# A minibinder against a Saprolegniaceae SET domain-containing protein

Target, a SET domain-containing protein from Saprolegniaceae (possibly a single domain of it): MREDWPSPEVPYLAQNDVCCELTAPTTADDVPSEAPRPPYRVRIARITDPAHPAHNEFGLFAAEPIPAHAFVLNYIGRVHLQSTYPDSDYAVTYYGAFAIDATDAGNEARFINDYRNIGPRPNVAFDTYKEARSDGDVSRIHVGVYSLNKPIAEGEEILGNYGRAYWRARGVKGYLGPDWDDDWD

Starting minibinder, 89 residues: MNPDEEIMVETFAYALRNPERQEKFLDMVKDLAEFVKNNPPLANNEEVREIIKEYQKLADYIKKTKGEVEIYKKMSKKELLEIAKEVLQ

Predicted structure:
């Protein structure tokens, strides 16, 4: 759990929660472990630039240089069908028709703003991966945040692309994640 | 078509033209069904059950192709999407 968590009404999650029930272990014995720290330091900071679409809200910033093509952190939230909240500002594609939505609970990744009206392109992408396990391949599906083809400088805002509606409006049917929608025909 | 179905049918259409992608689609449907089964709030959700059933219909179609892709390689994206719509009707 982060010491500088700015939204006390939004529970910090160490792992994804399944759809609309945060049946939290409410005793000390049931408190889940904190998530591992991201491999690179990040900082949640209030946006003070009046021209920024999230002015007076928060963004996520690199607190040290992040190399290109690097895993930064997981995107943690509540899992639901994309149709449940189709226009959520805090949702990313999870797996198949599911989304991870950090509106009501999540981790640092929820403060990643969409790049539109801030910069010319995102500097991270969301991509689904499976954690290796000895006992099988289910329930270990994660969405990772990865830097793209350029390093992210210390102090630079981390910017993603949430917009399926944005891409559909522009005639693109997919995300920068799995390659099956972006590269055919 | 709603967003959940759009994602599903596009993934299916993309998969039809390539035997490796067909296998990835089958693996994904298996993973999704197991994920839902292992998470009771999802398993008890009617909309989730319906989308899983639709994924399974598309997976069943792919299994019947037995890895044959040559007819689908000659089809346009629009034609492949029409196959998905017919399977789900």
């Amino acid at each position: 759990m982060r010491e500088d968590w700015p939204s006390p009404e939004v529970p910090y999650l160490a792992q994804n929660d399944v759809c609309c029930e945060l049946t939290a272990p409410t005793t000390a014995d049931d408190v889940p472990s904190e998530a591992p720290r991201p491999p690179y330091r990040v900082r949640i900071a209030r946006i003070t630039d009046p021209a920024h679409p999230a002015h007076n809200e928060f963004g996520l910033f690199a607190a040290e240089p992040i190399p290109a093509h690097a895993f930064v952190l997981n995107y943690i939230g509540r899992v639901h069908l994309q149709s449940t909240y189709p226009d959520s500002d805090y949702a990313v594609t999870y797996y198949g028709a599911f989304a991870i939505d950090a509106t009501d609970a999540g981790n640092e990744a929820r403060f990643i703003n969409d790049y539109r009206n801030i910069g010319p392109r995102p500097n991270v992408a969301f991509d689904t991966y499976k954690e290796a396990r000895s006992d099988g391949d289910v329930s270990r599906i994660h969405v990772g945040v990865y830097s793209l083809n350029k390093p992210i400088a210390e102090g630079e805002e981390i910017l993603g692309n949430y917009g399926r509606a944005y891409w559909r409006a522009r005639g693109v049917k997919g995300y920068l994640g799995p390659d099956w929608d972006d590269d055919w025909d | 078509m709603n967003p959940d179905e759009e994602i599903m049918v596009e993934t299916f259409a993309y998969a039809l033209r390539n035997p490796e992608r067909q296998e990835k689609f089958l693996d994904m449907v298996k993973d999704l069904a197991e994920f839902v089964k292992n998470n009771p709030p999802l398993a008890n959700n009617e909309e989730v059950r319906e989308i899983i059933k639709e994924y399974q219909k598309l997976a069943d179609y792919i299994k019947k192709t037995k890895g044959e892709v040559e007819i689908y390689k000659k089809m346009s994206k629009k034609e492949l999407l029409e196959i998905a719509k017919e399977v789900l009707q």

The site centred on a target stretch running from Tyr94 to Phe98, with Gly96 and Ala97 in a loop between strands. It also took in the target's hydrophobic Val18, Val79 and Leu81, the helical Gln82 and Ser83, Lys130 on a strand, and Trp180 and Trp184 in the C-terminal tail. All structures and outcomes here came from computation, not experiment.

Each mutant was built on and compared with the parent sequence, meaning the best binder design up to that point.

## Helices 1 and 2 at the target surface

The entry for p.Pro3Lys carried the verdict of a predicted improvement in binding. Proline, at the start of binder helix 1, had no steady target contact, and lysine only grazed target Gln82 and Ser83. Such faint contacts did not explain the gain. The mutation joined the parent sequence.

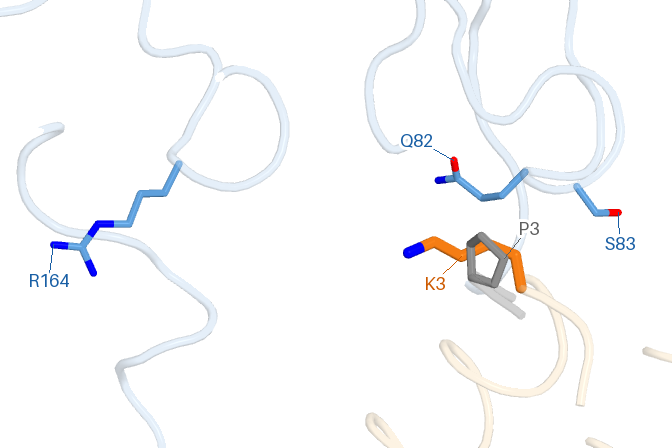
Close-up of p.Pro3Lys, with the old side chain in gray, the new one in orange, and target Gln82, Ser83 and Arg164 in blue. In every panel, a dashed line is a polar contact in that particular model; some don't hold up in repeat predictions, and the text doesn't count them.

Predicted binding after p.Asp4Phe deteriorated sharply. This helix 1 aspartate had rested against target Leu81, Ser83 and Ala97, hydrogen bonding to the backbone of Gln82 and Ser83 and to the Ser83 side chain. The mutant could not be placed reliably on the target, plausibly because a phenyl ring can make none of those bonds.

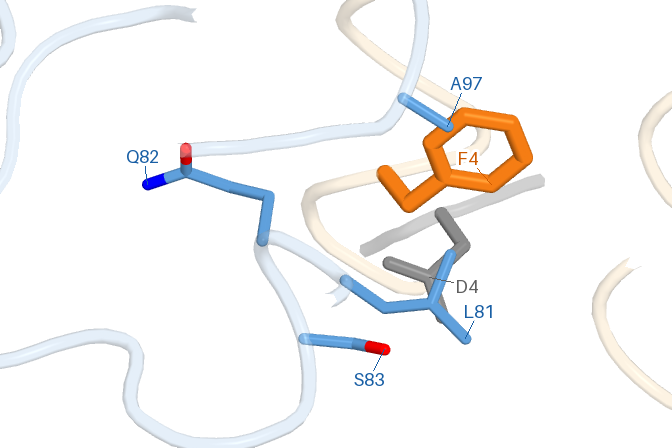
The p.Asp4Phe mutation beside target Leu81, Gln82, Ser83 and Ala97.

According to the model, p.Glu10Arg + p.Asn38Ser likely diminished binding. In binder helix 1, Glu10 had brushed target Trp184, whereas arginine lay against target Trp180. In helix 2, serine gave up the asparagine's faint contact with target Val138. Binder Asp31 also gained packing against target Lys130, but the new contacts brought no net benefit, and neither mutation could be blamed separately.

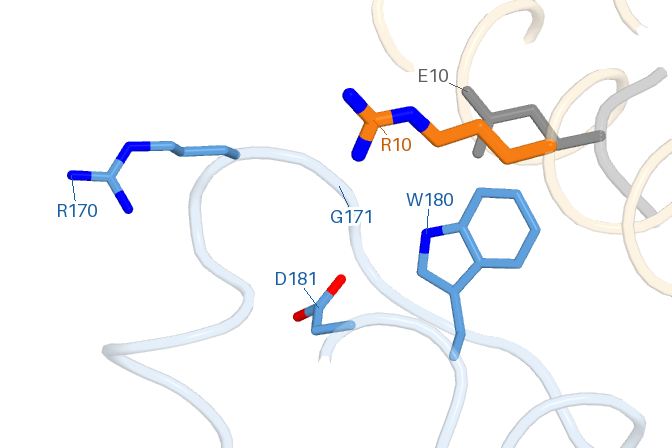
The p.Glu10Arg mutation with target Arg170, Gly171, Trp180 and Asp181.

The binder with p.Asp31Ala was a far weaker predicted hit than the parent sequence. From helix 2, the aspartate had packed against and hydrogen bonded to target Tyr95 while forming a salt bridge with target Lys130. Alanine offered neither polar interaction, and no dependable binding arrangement emerged, suggesting that the carboxylate anchored this helix.

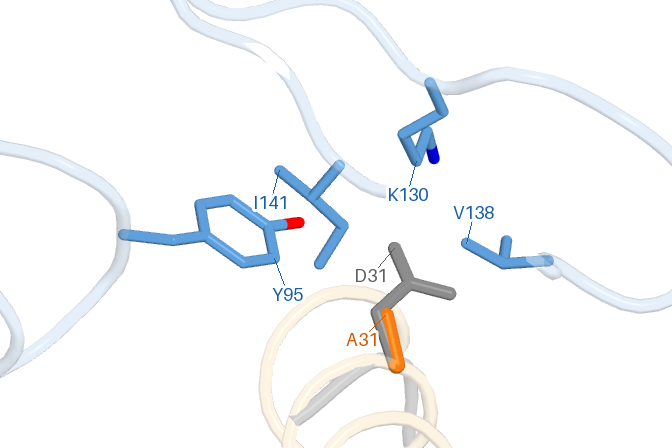
The p.Asp31Ala mutant overlaid on the parent's pose, with target Tyr95, Lys130, Val138 and Ile141.

## Helices 3 and 4 and the hydrophobic patch

Mutant p.Leu42Phe behaved as a compromised binder in the model. Leucine in helix 3 had contacted target Val18. Phenylalanine reached target Val79 and Phe98 as well, and binder Glu47 settled against target Leu81. The added contacts did not account for the decline, although the larger, stiffer ring may have fitted the patch less comfortably.

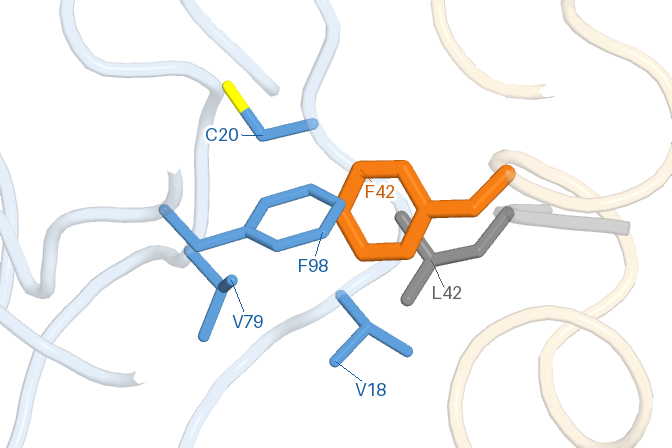
The p.Leu42Phe mutation among target Val18, Cys20, Val79 and Phe98.

For p.Pro41Met + p.Glu47Phe, the computed verdict was a severely impaired binder. Pro41 in binder helix 3 had leaned on target Cys19, and Glu47 in helix 4 had only skimmed target Leu81. The mutant's placement was too uncertain to assign new contacts. Losing proline's rigidity or exchanging a charge for an aromatic ring could each have contributed.

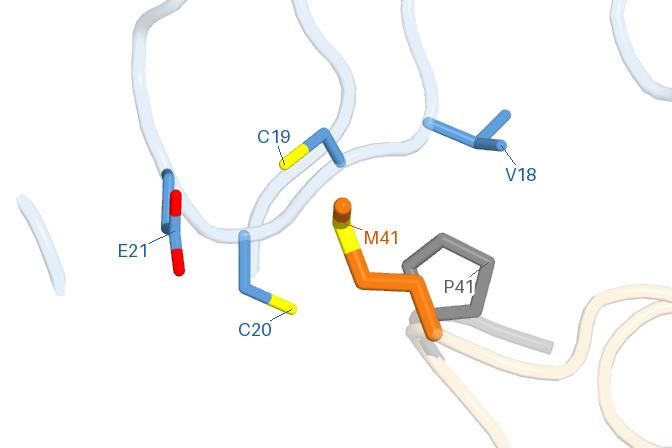
The p.Pro41Met mutation overlaid on the parent's pose, near target Val18, Cys19, Cys20 and Glu21.

## The charged side of helix 2

Modelled binding improved after p.Asp27Glu + p.Glu34Lys. Binder Asp27 had scarcely reached target Tyr95, while the longer glutamate formed a salt bridge with target Lys130. At binder position 34, old and new residues alike made only glancing contact with target Val138, though a positive charge may have suited the nearby target Asp137. Their contributions were not separated, and both mutations were carried forward.

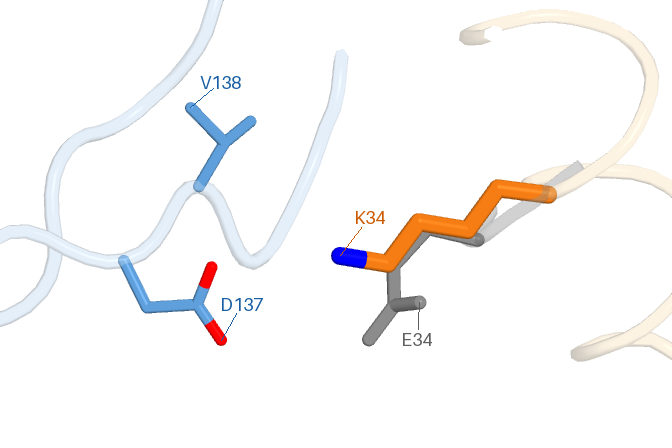
The p.Glu34Lys mutation next to target Asp137 and Val138.

## Contacts with target Trp184 and Tyr95

The model indicated that p.Leu80Val likely weakened binding. Both side chains, on binder helix 6, met target Trp184, and the mutant added a salt bridge between binder Arg21 and target Asp183. The contacts left the loss unexplained. Valine is shorter and less favorable in helices, so it may have supported the tryptophan less well.

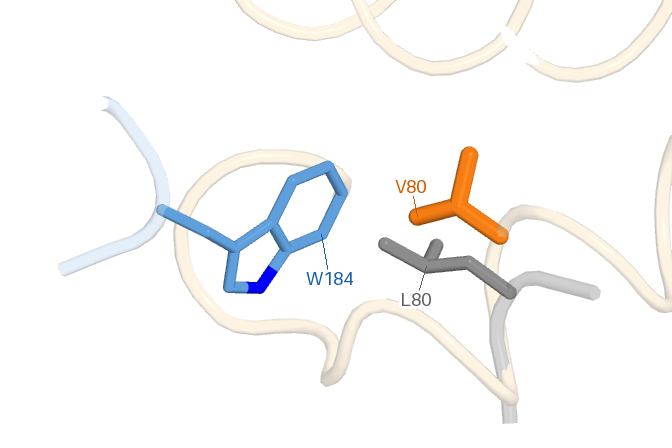
The p.Leu80Val mutation and target Trp184.

With p.Leu32Asn, the binder was predicted to be a much weaker hit than the parent sequence. Like leucine, asparagine in helix 2 lay against target Tyr95 and Phe98, and it added a hydrogen bond to the Tyr95 backbone. Binder Asp31, however, lost its hydrogen bond to that tyrosine while gaining contact with target Ile141. A polar amide was probably a poor match for this aromatic surface.

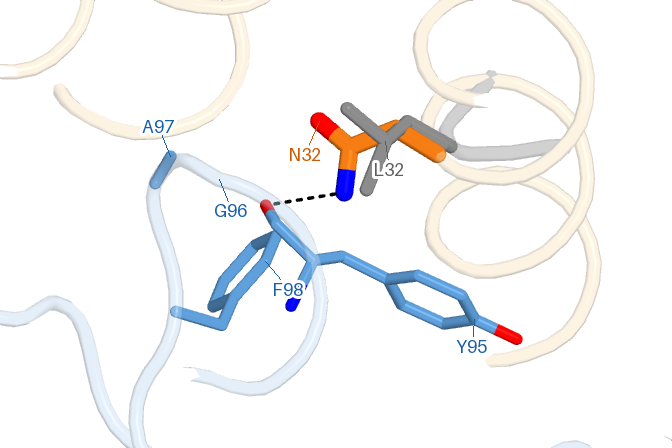
The p.Leu32Asn mutation beside target Tyr95, Gly96, Ala97 and Phe98.

In the prediction, p.Met28Leu behaved as a badly compromised binder. Methionine in helix 2 had rested on target Tyr95, and leucine kept that contact while adding target Tyr175. No lost contact explained so large a drop. The flexible, unbranched methionine perhaps followed the tyrosine ring in a way that leucine could not.

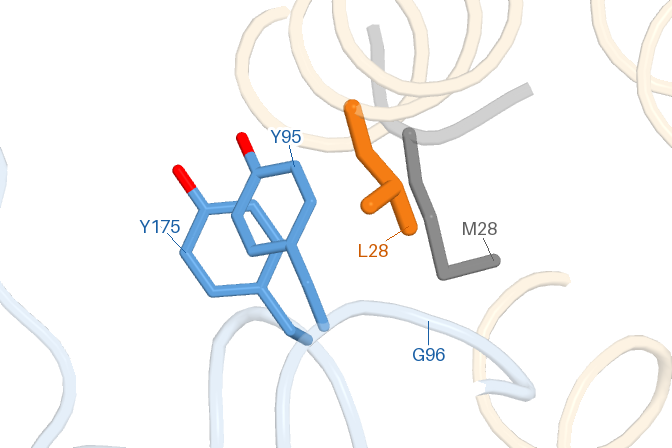
The p.Met28Leu mutation with target Tyr95, Gly96 and Tyr175.

The verdict on p.Lys77Met was impaired predicted binding. The helix 6 lysine had lain against target Trp184, but methionine found no lasting contact. The binder shifted, its Ala13 and Leu80 also left Trp184, and its Tyr55 met target Gly96. Cationic side chains interact well with tryptophan rings, so the charge may have helped hold the target's tail.

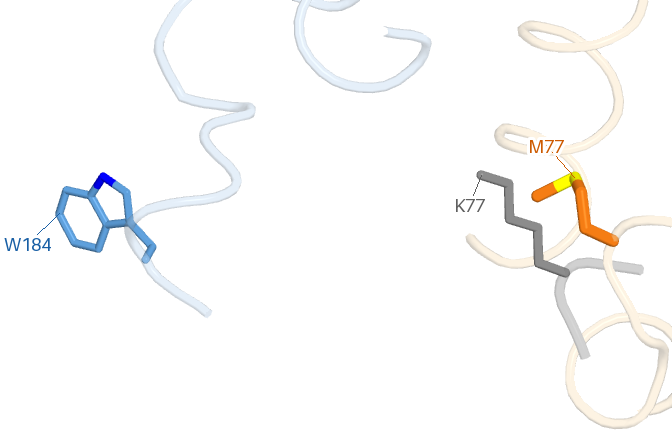
The p.Lys77Met mutation and target Trp184.

Computed binding after p.Tyr14Leu remained comparable. Tyrosine in helix 1 had contacted target Trp184, while leucine touched target Trp180, Asp183 and Trp184, and binder Arg21 gained a salt bridge to Asp183. An aromatic ring therefore seemed dispensable here, but the wider contact brought no advantage and the parent sequence kept tyrosine.

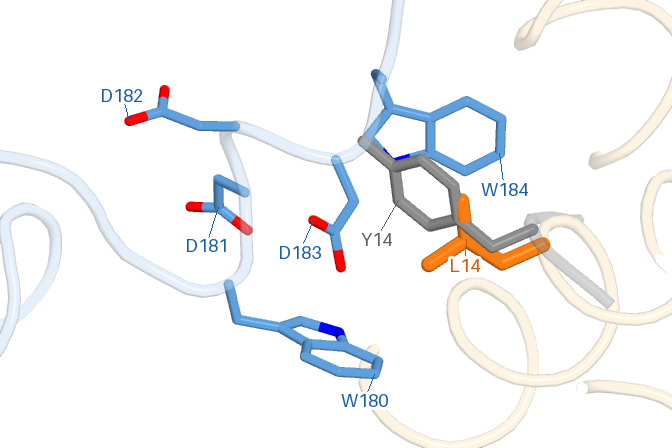
The p.Tyr14Leu mutation alongside target residues Trp180 through Trp184.

By the model's account, p.Asp31Glu likely reduced binding by a wide margin. Glutamate kept the salt bridge to target Lys130 and packed against both it and Tyr95, but the hydrogen bond to Tyr95 was gone. The binder moved, bringing its Leu32 against target Gly96. Together with the alanine mutant, this suggested that the position needed aspartate's exact reach as well as its charge.

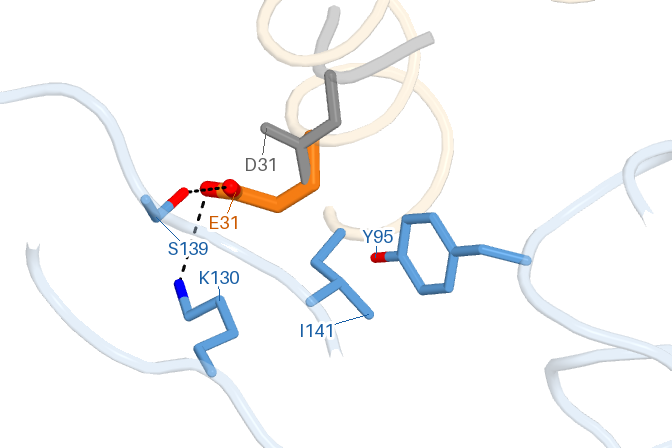
The p.Asp31Glu mutation among target Tyr95, Lys130, Ser139 and Ile141.

The binder carrying p.Lys77Arg was a predicted hit comparable to the parent sequence. Arginine preserved the contact with target Trp184 despite a shift in the binder's position. Set beside the methionine result, this fitted a preference for a long, positively charged side chain. Lysine was retained.

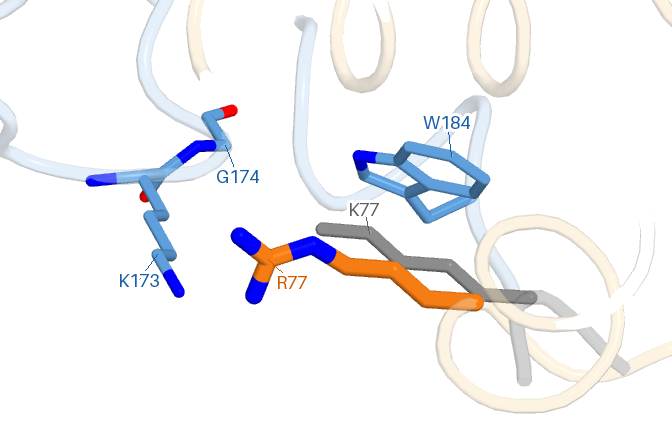
The p.Lys77Arg mutation with target Lys173, Gly174 and Trp184.

## The target's Gly96 loop and the hydrophobic patch

Mutant p.Asp4Phe + p.Phe35Ile was modelled as a greatly compromised binder. Binder Phe4 touched target Gln82, Ser83 and Ala97 without any of the aspartate's hydrogen bonds. In helix 2, Phe35 had covered target Val18, Val79 and Tyr94, whereas isoleucine met Phe98, Gly136 and Val138.

The binder shifted, and its Ala13, Leu32 and Val36 lost target Trp184, Tyr95 and Phe98, respectively. New contacts, including a salt bridge from binder Lys34 to target Asp135, did not compensate. Because p.Asp4Phe had been very damaging alone, the cost of p.Phe35Ile remained unknown.

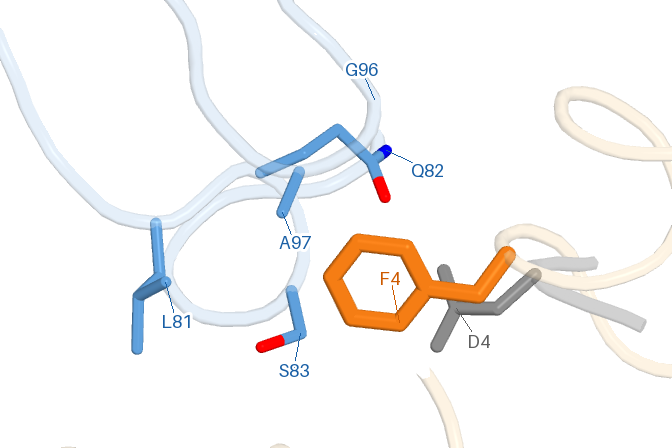
The p.Asp4Phe mutation with target Leu81, Gln82, Ser83, Gly96 and Ala97.

For p.Thr11Asp, the predicted verdict was an improved binder. Threonine in helix 1 had lightly touched target Trp180, and aspartate touched target Gly96 just as lightly. Binder Ile7 gained packing against target Ala97, so the benefit may have come indirectly from how the helix sat. The mutation entered the parent sequence.

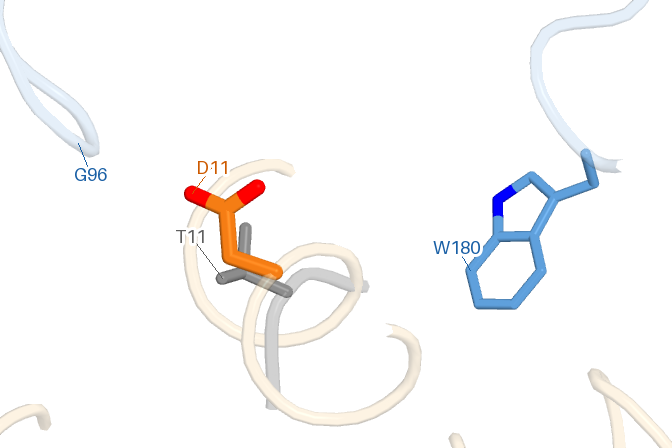
The p.Thr11Asp mutation with target Gly96 and Trp180.

Expected binding after p.Tyr55Phe deteriorated steeply. The helix 4 tyrosine had packed against target Ala97 and hydrogen bonded to its backbone. Lacking the hydroxyl, phenylalanine lay against target Gly96 instead, and Ala97 lost contact with binder Ile7 while gaining it with binder Asp4. The hydroxyl probably held the binder in register with this loop.

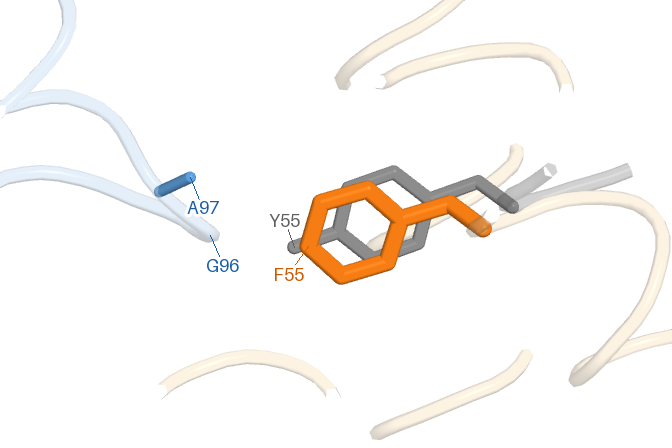
The p.Tyr55Phe mutation beside target Gly96 and Ala97.

From what the model showed, p.Pro41Leu likely had little effect on binding. Contact from this helix 3 position moved from target Cys19 to Val18, apparently an even exchange, and the mutation was not kept. Loss of proline alone thus seemed an unlikely explanation for the earlier p.Pro41Met + p.Glu47Phe result.

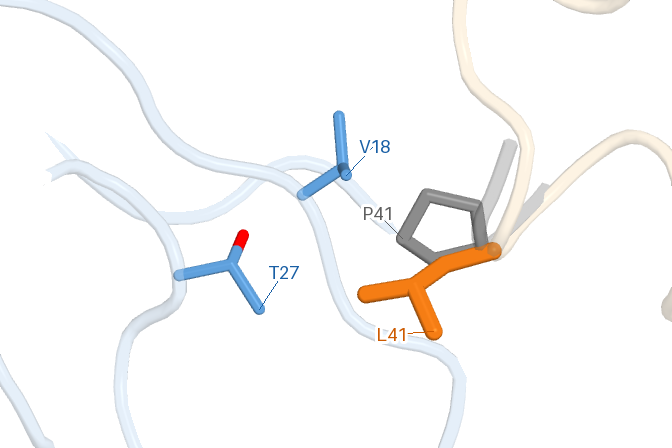
The p.Pro41Leu mutation, with the parent overlaid on the mutant's pose, near target Val18 and Thr27.

## The whole interface

The best design combined p.Pro3Lys + p.Thr11Asp + p.Asp27Glu + p.Glu34Lys and was predicted to bind far better than the start. Its confidently modelled interface included salt bridges from binder Arg21, Glu27 and Lys34 to target Asp185, Lys130 and Asp137, respectively.

Best design: MNKDEEIMVEDFAYALRNPERQEKFLEMVKDLAKFVKNNPPLANNEEVREIIKEYQKLADYIKKTKGEVEIYKKMSKKELLEIAKEVLQ

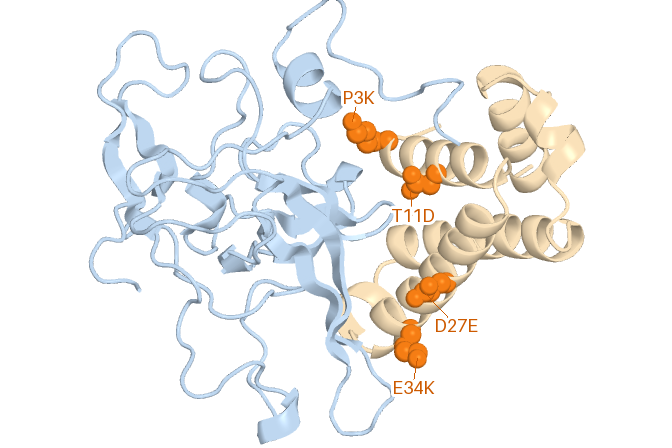
The final complex, with the target in pale blue, the binder in pale orange, and side chains that differ from the start as orange spheres.

The predictions favored keeping three precise polar anchors on the binder: Asp4 for target Gln82 and Ser83, Asp31 for target Tyr95 and Lys130, and Tyr55 for the backbone of target Ala97. They also favored flexible Met28 and hydrophobic Leu32 against target Tyr95, and leucine over phenylalanine at binder position 42. Binder Phe35, Val36 and Val48 covered more of the hydrophobic patch, though none was tested alone.

Toward the target's tail, the predictions preferred lysine or arginine at binder position 77 and leucine over valine at 80, although neither position made a steady contact in the final model. Positions 14 and 41 tolerated leucine. The predicted gains came from charged residues at binder positions that had made little contact in their parent sequence: Lys3, Asp11, and Glu27 together with Lys34.

The changes to avoid were removing or lengthening a polar anchor, putting a polar group on the aromatic surface, and assuming that a conservative exchange was safe. Additional contacts alone were a poor guide to better predicted binding.